A nanobody on holo-[acyl-carrier-protein] synthase: substitutions at one interface

The target is a bacterial holo-[acyl-carrier-protein] synthase, the enzyme that loads acyl carrier protein with its phosphopantetheine arm. The sequence shown may be one domain of it.

Target sequence: MYIGIDIIEIKRIERLFSSNEGFLRKIYTEKEVEYCNQKKNKYQHFAARFATKEAVFKALGTGWIGAMKWTDIELLNDEMGKPYLNLYGSVKELANKKNINNISVSVSHCRDYAIAQVLLVPGSM

The binder is a nanobody, a single antibody domain that makes contact mostly through three loops, CDR1 to CDR3. Both chains are numbered sequentially as shown, not by an antibody scheme.

Starting binder sequence: QVQLQESGGGLVQAGGSLRLSCAASGQTFENYDVGWFRQAPGKEREFVALIKSISGSTYYADSVQGRFTISRDNAETTVYLQMNSLKPEDTAVYYCAAALPTPSFPPEGYDYWGQGTQVTVSS

Structure prediction before any mutation:
């Protein structure tokens, strides 16, 4: 079982994108951008997704080599508002190599911070 | 646009310590992930340590875990690599590199590079 957690100051996310136009598209998928931009406190939701992606990379460990992208990790919400993760590309390939077949994510925030925790659970043979 | 300059390299006996500095100039250093890499003669450049800009999280190659510590001082626009318990196999040219937040540990994920500083560990 692999665990990752990350906490992000929401204002840091706001400053990053204010200083670096276009970089947002390197981090977030189109669906993530659309979801966050519809929200009243959009940077809170961007920060939560950033923390989620960082938590996934932490859970997968150090020394990863290859063409991993931020957009290989996508945090979406179902019709009831429950968060879930999609993995793509090199991140999905590494998860498969580690026999990961169940992913749990939890996200929370306050005024100033967003936090995400992920559990990557290997399957039985 | 970030310019990086390493310093602090030199010759040291095995078991000794060195502190490398990576001084940055340019805009918004606080937003850049900074990594240290090293390259021994005839070998490929390899990952040593990384400090993430937004989260502050640190990562280390297995070969240096517990001996090296990366830290940053955004007020001085500098990243440090404290190297303790040095071994002859740590001999290499050490480079710092920077990128806006990157999921990548390999050198290809970094946009800006310093020129390198030589570290030589004698037995």

Structures and outcomes alike are computed, not measured: each change in binding reflects how favorably a structure prediction model rates that mutant's interface.

The site on the target mixes charge with grease. Its helices offer the basic residues R12, R15 and K58, the acidic E54, and the apolar or aromatic L16, F23, F50, F57 and W70. I8 lies in a strand, while T62, I65 and K69 lie in loops. In the starting binder, CDR1 places E30 by R12 and R15, and N31 against L16. In CDR2, K52 forms a salt bridge with E54, S53 reaches R12 through its backbone, I54 sits among I8, R12 and F50, and S57 and Y59 meet K58. In CDR3, L100 and P101 cover F23, P103 lies on F57, K69 and W70, F105 touches T62, and P106 covers I65. This is the first working design.

1. The way I see it, K52->R, T102->S and P106->G together are a loss for predicted binding, and the working design stands. In CDR2, R52 keeps the salt bridge with the target's E54 and also lies along W70. In CDR3, S102 brushes W70 much as T102 does. P106, however, covers I65, and G106 has no lasting contact. A likely reason is that glycine has no side chain to shield this apolar residue, though the three changes are not separated.

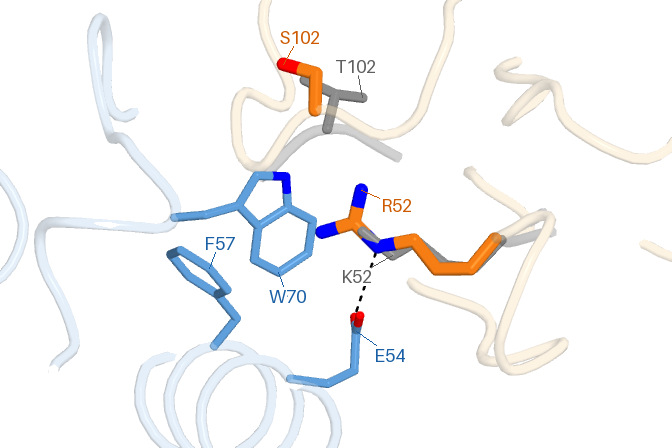
Close-up of K52->R and T102->S in the binder beside target E54, F57 and W70, with the old side chains gray, the new ones orange and the target's residues blue. Dashes in these pictures mark polar contacts in a single prediction; the text follows the consensus of the predictions, so the two can differ.

2. Judged against the working design, Y59->F, L100->F and P106->R together confer greatly diminished predicted binding to the target; none is kept. Before the change, Y59 in CDR2 rests on the target's K58, while in CDR3 L100 touches N20 and F23 and P106 covers I65. For this mutant the model finds no reliable placement, so there are no new contacts to interpret. One plausible factor is R106, which would put a charge where an apolar side chain meets I65.

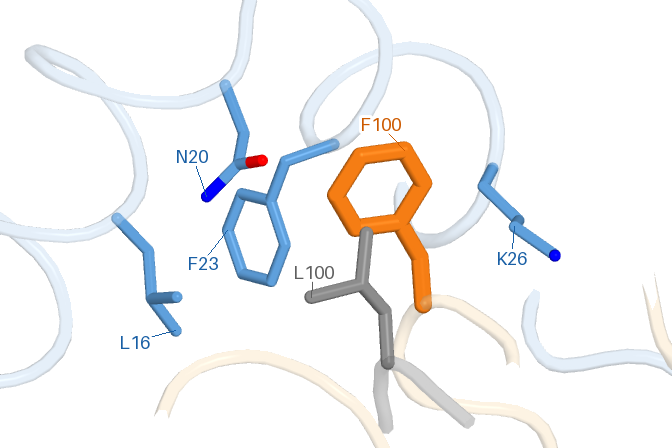
Close-up of L100->F in the binder beside target L16, N20, F23 and K26.

3. With K52->R, P101->L and T102->S, the binder is predicted to bind the target more tightly, and this mutant becomes the working design. R52 again holds its salt bridge with E54 and lies on W70. In CDR3, L101 keeps P101's contacts with L16 and F23 and its backbone hydrogen bond to W70, but gives up F50. S102 still only grazes W70. Elsewhere F47, a framework residue, meets T62, S55 bonds to E54 and S57 to D6, while E30 loses its salt bridge with R15. Arginine's charge suits acidic E54, but R52 and S102 also occur in the first mutant, so they cannot explain the gain by themselves.

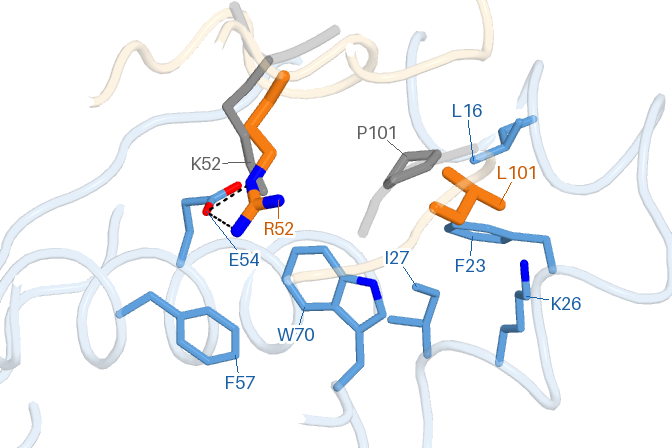
Close-up of P101->L and K52->R in the binder beside target L16, F23, K26, I27, E54, F57 and W70.

4. With S53->A, the association of this binder with the target seems, by prediction, to improve, and A53 is carried forward. S53, in CDR2, hydrogen-bonds to the target's R12 through its backbone; A53 has only slight contact there. In exchange, E30 recovers its salt bridge with R15, N31 hydrogen-bonds to R12, and S55 settles against E54. The improvement probably comes from these neighbors, since alanine's small apolar side chain adds little of its own.

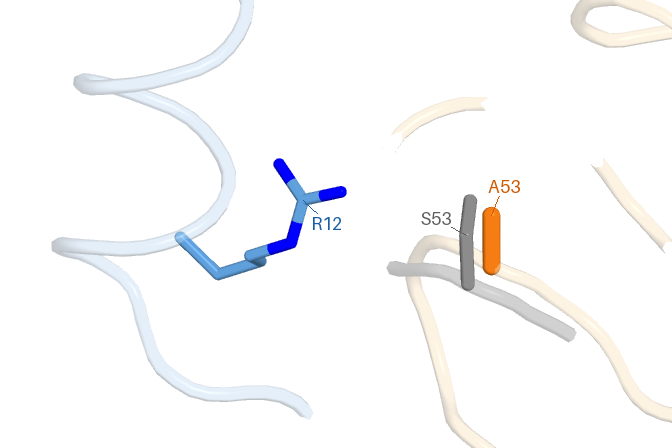
Close-up of S53->A in the binder beside target R12.

5. Entry — N31->H, binder against the target: a predicted regression from the working design, which stays as it is. N31, in CDR1, hydrogen-bonds to the target's R12. H31 turns to L16 and F23 instead, and Y59 in CDR2 loses its hydrogen bond to the backbone of E54. The new contacts with apolar residues apparently do not repay the lost polar ones.

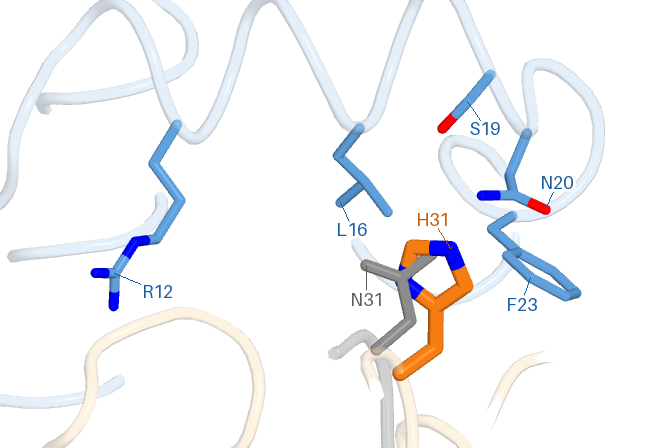
Close-up of N31->H in the binder beside target R12, L16, S19, N20 and F23.

6. The predicted affinity of the E30->Y, S57->H, L101->I variant, set against the working design, comes out far behind, and all three substitutions are dropped. E30 in CDR1 pairs with the target's R12 and R15; S57 in CDR2 bonds to D6 and K58; L101 in CDR3 lies among L16, F23 and K26. The binder now settles differently on the target, and none of the three new residues keeps a lasting contact. Losing E30's negative charge opposite two arginines is a plausible contributor, but the mutant cannot apportion the damage.

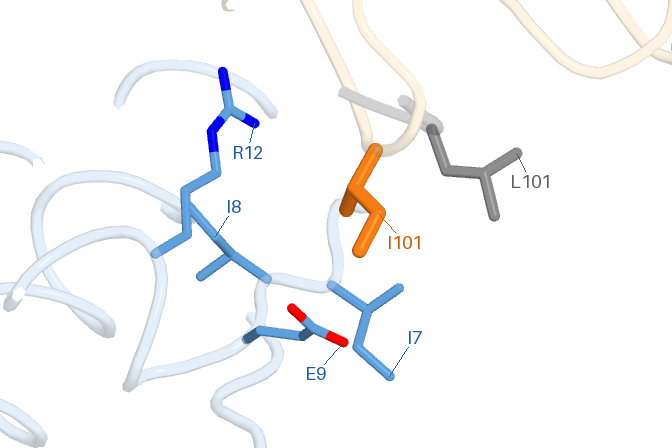
Close-up of L101->I in the binder beside target I7, I8, E9 and R12, with the old binder laid onto the new pose.

7. The way I see it, S57->K with P103->I is a large loss for predicted binding, and the working design is unchanged. S57, in CDR2, hydrogen-bonds to the target's D6 and K58 and touches E54. P103, in CDR3, covers F57, M68, K69 and W70. The model gives no trustworthy arrangement for the mutant, so the contacts cannot explain the result. Lysine's charge might be repelled by K58, yet D6 and E54 could attract it, so charge alone does not settle the matter.

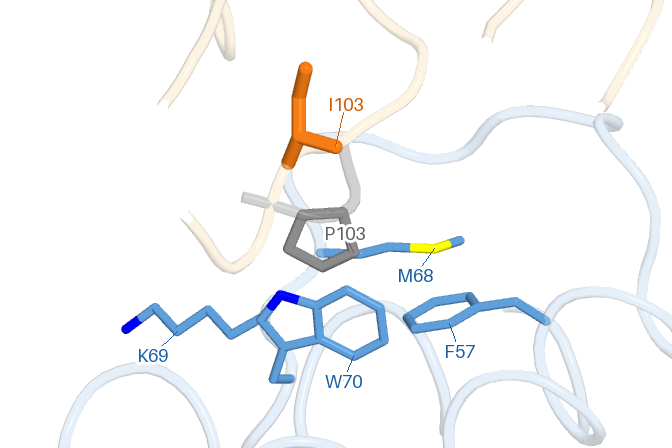
Close-up of P103->I in the binder beside target F57, M68, K69 and W70, with the variant laid onto the earlier design's pose.

8. Judged against the working design, Y59->I with P106->V confers diminished predicted binding to the target, and neither is kept. In CDR2, Y59 hydrogen-bonds to both the side chain and the backbone of E54 and lies against F57, K58 and T62. I59 only skims E54, K58 and T62, and nearby S55 loses its contacts with E54. In CDR3, V106 gains I65, G66 and A67, where P106 has only slight contact with W64 and G66. Isoleucine has no hydroxyl to bond with E54, which probably outweighs the apolar gain at 106.

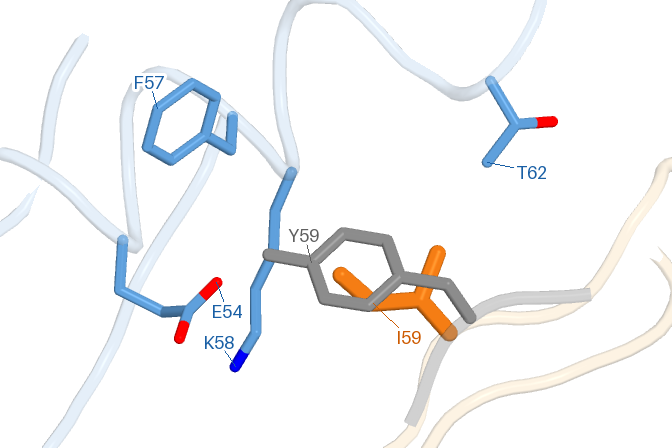
Close-up of Y59->I in the binder beside target E54, F57, K58 and T62.

9. With P103->I, the binder is predicted to bind the target less tightly, so P103 remains. This mutant tests alone a substitution seen earlier with S57->K. I103, in CDR3, still lies on the target's F57, M68, K69 and W70, exactly the residues P103 covers. What disappears is nearby: Y59 and S104 lose their hydrogen bonds to the backbones of E54 and M68. Isoleucine's different bulk may disturb these neighbors, though the contacts at 103 itself do not explain the loss.

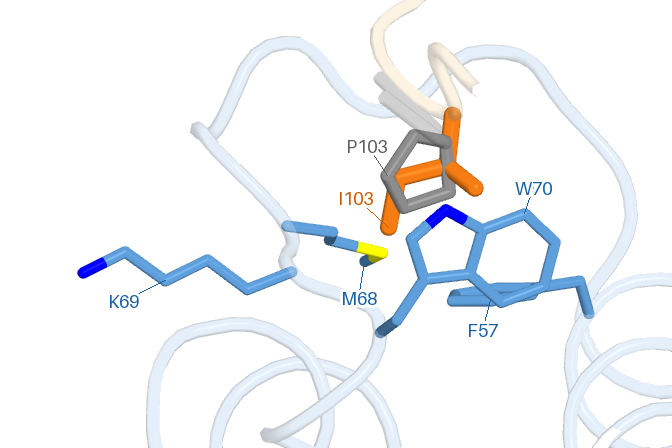
Close-up of P103->I in the binder beside target F57, M68, K69 and W70.

10. With R52->W, S102->N and F105->L, the association of this binder with the target seems, by prediction, to deteriorate, and the working design holds. W52, in CDR2, still touches E54 but exchanges W70 for W64 and has no salt bridge. In CDR3, N102 grazes W64, and L105 leaves T62 for W64. F47 also loses T62, while S55 and S57 no longer rest against E54. The missing positive charge opposite E54 is a reasonable suspect, with the other two changes still confounded.

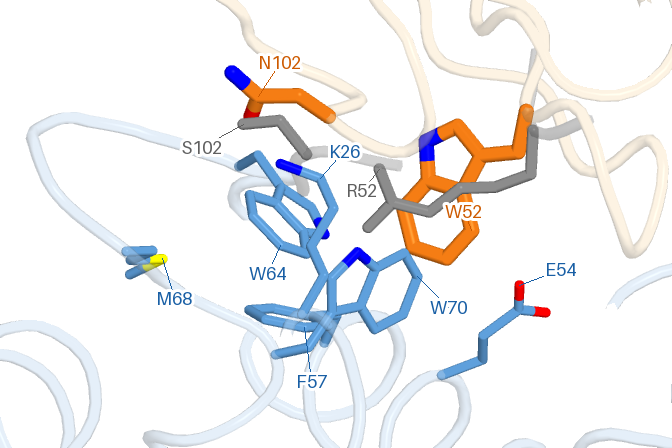
Close-up of R52->W and S102->N in the binder beside target K26, E54, F57, W64, M68 and W70.

11. Entry — S55->Y with P106->R, binder against the target: a large predicted regression from the working design, which is retained. S55, a small CDR2 residue, hydrogen-bonds to the target's E54 and rests against it. Y55 lies on D6 instead. In CDR3, R106 finds no lasting partner. The whole binder shifts, and R52 gives up its packing against E54 and W70 for W64. Tyrosine is much larger than serine and may not fit beside E54, but R106 could share the blame.

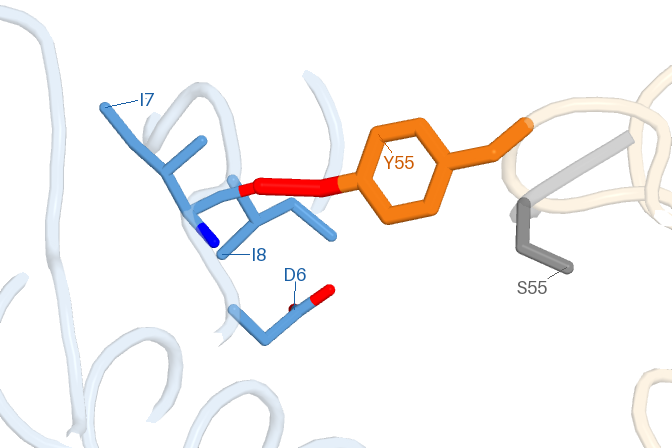
Close-up of S55->Y in the binder beside target D6, I7 and I8, with the old binder laid onto the new pose.

12. The predicted affinity of the E30->L, S104->Y, F105->K variant, set against the working design, comes out far behind, and nothing is carried forward. E30, in CDR1, holds R12 and R15; L30 only grazes R12. In CDR3, Y104 loses S104's hydrogen bond to the backbone of M68 and lies on W64, while K105 leaves T62 for slight contact with W64. The binder shifts, and E76 forms a new salt bridge with R12. Leucine cannot replace E30's charge, which may matter here, though three changes arrive together.

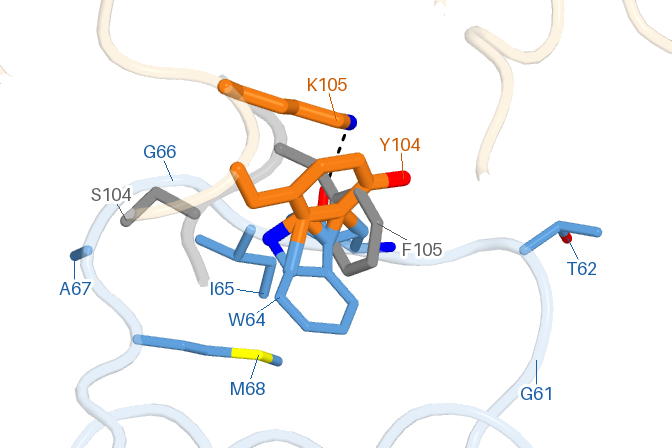
Close-up of S104->Y and F105->K in the binder beside target G61, T62, W64, I65, G66, A67 and M68.

13. The way I see it, L100->Y is a non-event for predicted binding: it ranks about level, and L100 stays. L100, in CDR3, touches the target's F23 and hydrogen-bonds to K26 through its backbone. Y100 rests on K26 instead. L101 gains I27, while Y59 loses its hydrogen bond to the backbone of E54. Gains and losses seem to cancel, suggesting that this position can accept a neutral aromatic ring.

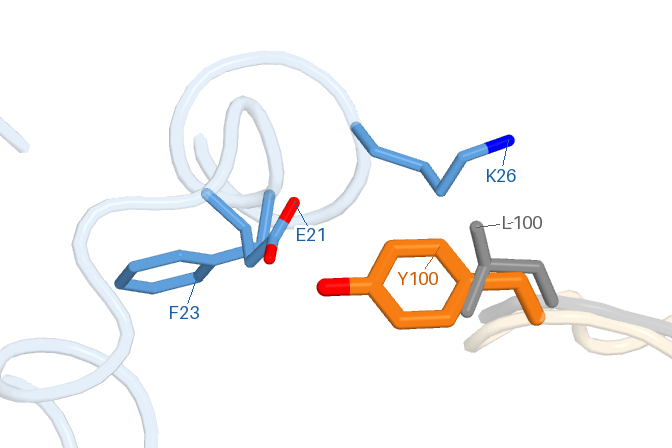
Close-up of L100->Y in the binder beside target E21, F23 and K26.

14. Judged against the working design, A53->S with L100->R confers greatly diminished predicted binding to the target, and both are set aside. S53, in CDR2, restores the starting residue and has only slight contact with R12. R100, in CDR3, merely grazes N20 and K26, without L100's hold on F23. N31 loses its hydrogen bond to R12, and S55 no longer rests against E54. Arginine's charge is probably unwelcome beside K26, while the return to S53 also undoes a change that helped by itself.

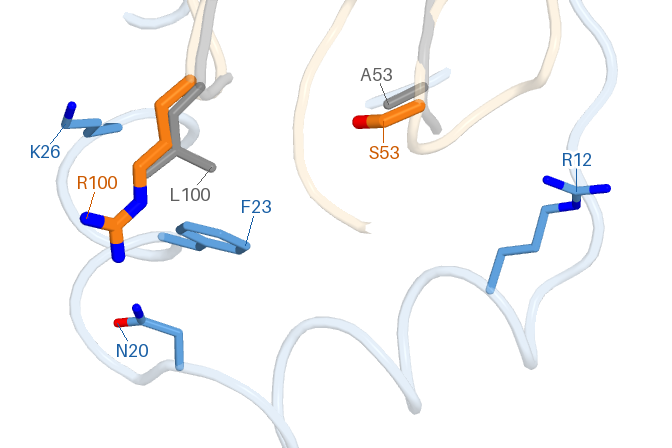
Close-up of L100->R and A53->S in the binder beside target R12, N20, F23 and K26.

15. With Y59->L and P103->L, the binder is predicted to bind the target far less tightly, and the working design remains. L59, in CDR2, keeps F57 and T62 but loses both of Y59's hydrogen bonds to E54. L103, in CDR3, covers the same target residues as P103. Around them, F47 leaves T62, R52 leaves W70 and S57 leaves E54. The lost tyrosine hydroxyl is the likeliest visible cause, though the pair is not separated.

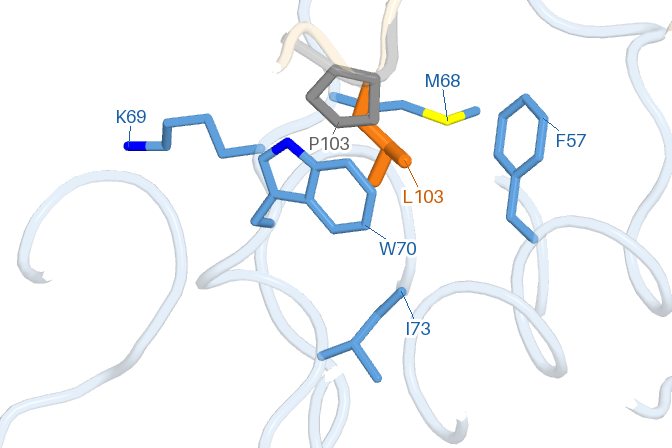
Close-up of P103->L in the binder beside target F57, M68, K69, W70 and I73.

16. With T28->N and P106->G, the association of this binder with the target seems, by prediction, to improve, and the mutant becomes the working design. Neither T28 nor N28, in CDR1, has a lasting contact with the target. In CDR3, P106 only skims W64 and G66, and G106 only skims I65, so little is given up there. E108 gains a hydrogen bond from its side chain to the backbone of A67. Glycine's small size may give this stretch room to adjust, but neither substitution can claim the gain alone.

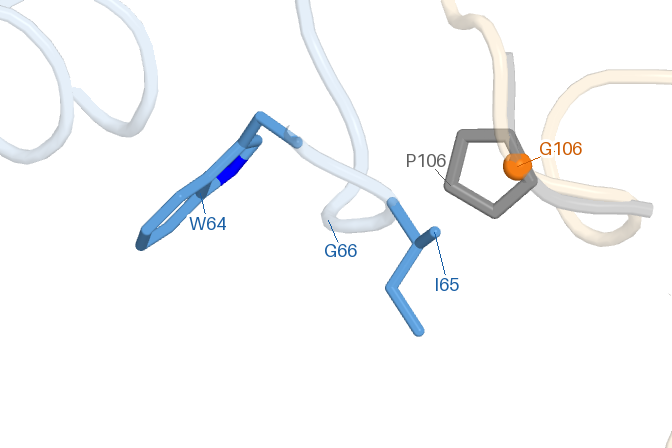
Close-up of P106->G in the binder beside target W64, I65 and G66.

17. Entry — S55->V, binder against the target: a large predicted regression from the working design, which keeps S55. Here the CDR2 position is changed alone. S55 hydrogen-bonds to the target's E54 and rests against it; V55 leaves E54 for I8. S57 also loses its packing against E54, and Y59 its hydrogen bond to that residue's backbone. Valine's side chain cannot form a hydrogen bond, a likely reason it fails to replace serine beside an acid.

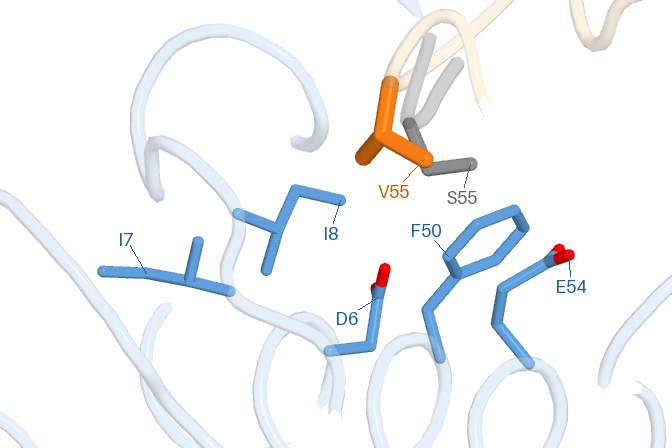
Close-up of S55->V in the binder beside target D6, I7, I8, F50 and E54.

18. The predicted affinity of the P103->Q variant, set against the working design, comes out far behind, and P103 is kept. P103, in CDR3, covers F57, M68, K69 and W70; Q103 retains only W70. At the far side of the interface, E30 loses its salt bridge with R15 and N31 its hydrogen bond to R12. New contacts, A53's backbone with R12 and L101 with I27, do not compensate. Glutamine's polar side chain is probably a poor match for this largely apolar patch.

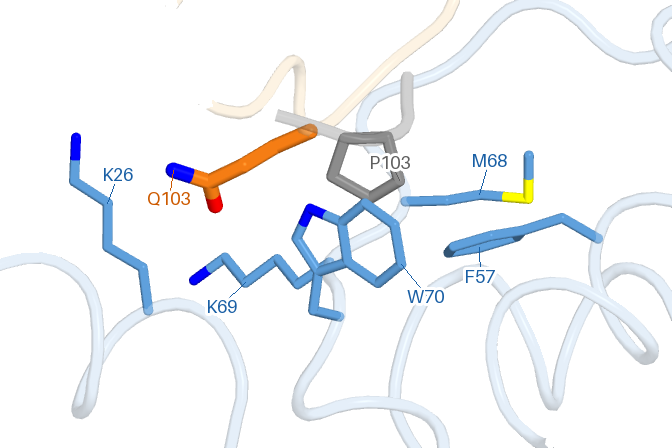
Close-up of P103->Q in the binder beside target K26, F57, M68, K69 and W70.

The best design overall is therefore the mutant that added T28->N and P106->G. Relative to the start it carries T28->N, K52->R, S53->A, P101->L, T102->S and P106->G, and it is predicted to bind far better.

Final binder sequence: QVQLQESGGGLVQAGGSLRLSCAASGQNFENYDVGWFRQAPGKEREFVALIRAISGSTYYADSVQGRFTISRDNAETTVYLQMNSLKPEDTAVYYCAAALLSPSFGPEGYDYWGQGTQVTVSS

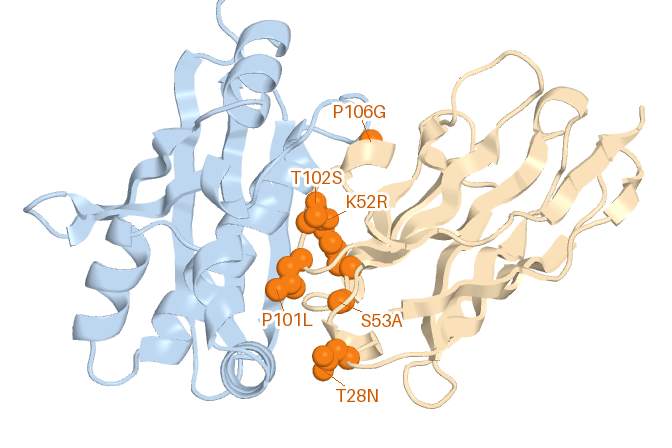
The whole final complex, with the target pale blue, the binder pale orange, and the side chains that differ from the start shown as orange spheres.

What this target wants from a binder, as far as the predictions favor anything, is polar and charged contact at its helices and a fitted apolar surface around F57 and W70.

The clearest lessons come from substitutions made alone. Position 55 favors a small side chain that can hydrogen-bond to E54; valine costs a great deal. Position 103 favors proline over F57, M68, K69 and W70; isoleucine is worse and glutamine much worse. Position 31 favors asparagine, bonded to R12, over histidine. Position 53 favors alanine over serine. Position 100 accepts leucine or tyrosine about equally.

Other lessons are less certain, because the substitutions came in company. An acid at 30 suits R12 and R15, and both neutral replacements appear in much weaker mutants. A basic residue at 52 suits E54; arginine is in the best design, but its own share is unproven. Tyrosine at 59 offers E54 a hydroxyl and F57 a ring, and no mutant lacking it improves. Leucine at 101 and phenylalanine at 105 belong to the best design, without being isolated. Position 106 depends on its surroundings: glycine appears in both a weaker and a stronger mutant, while arginine appears only in much weaker ones.

The predictions advise against trading the polar contacts with E54 and R12 for grease, placing a positive charge near K26, or putting a polar side chain over F57 and W70. They also show that keeping the same neighbors, as isoleucine does at 103, is no guarantee of keeping the predicted affinity.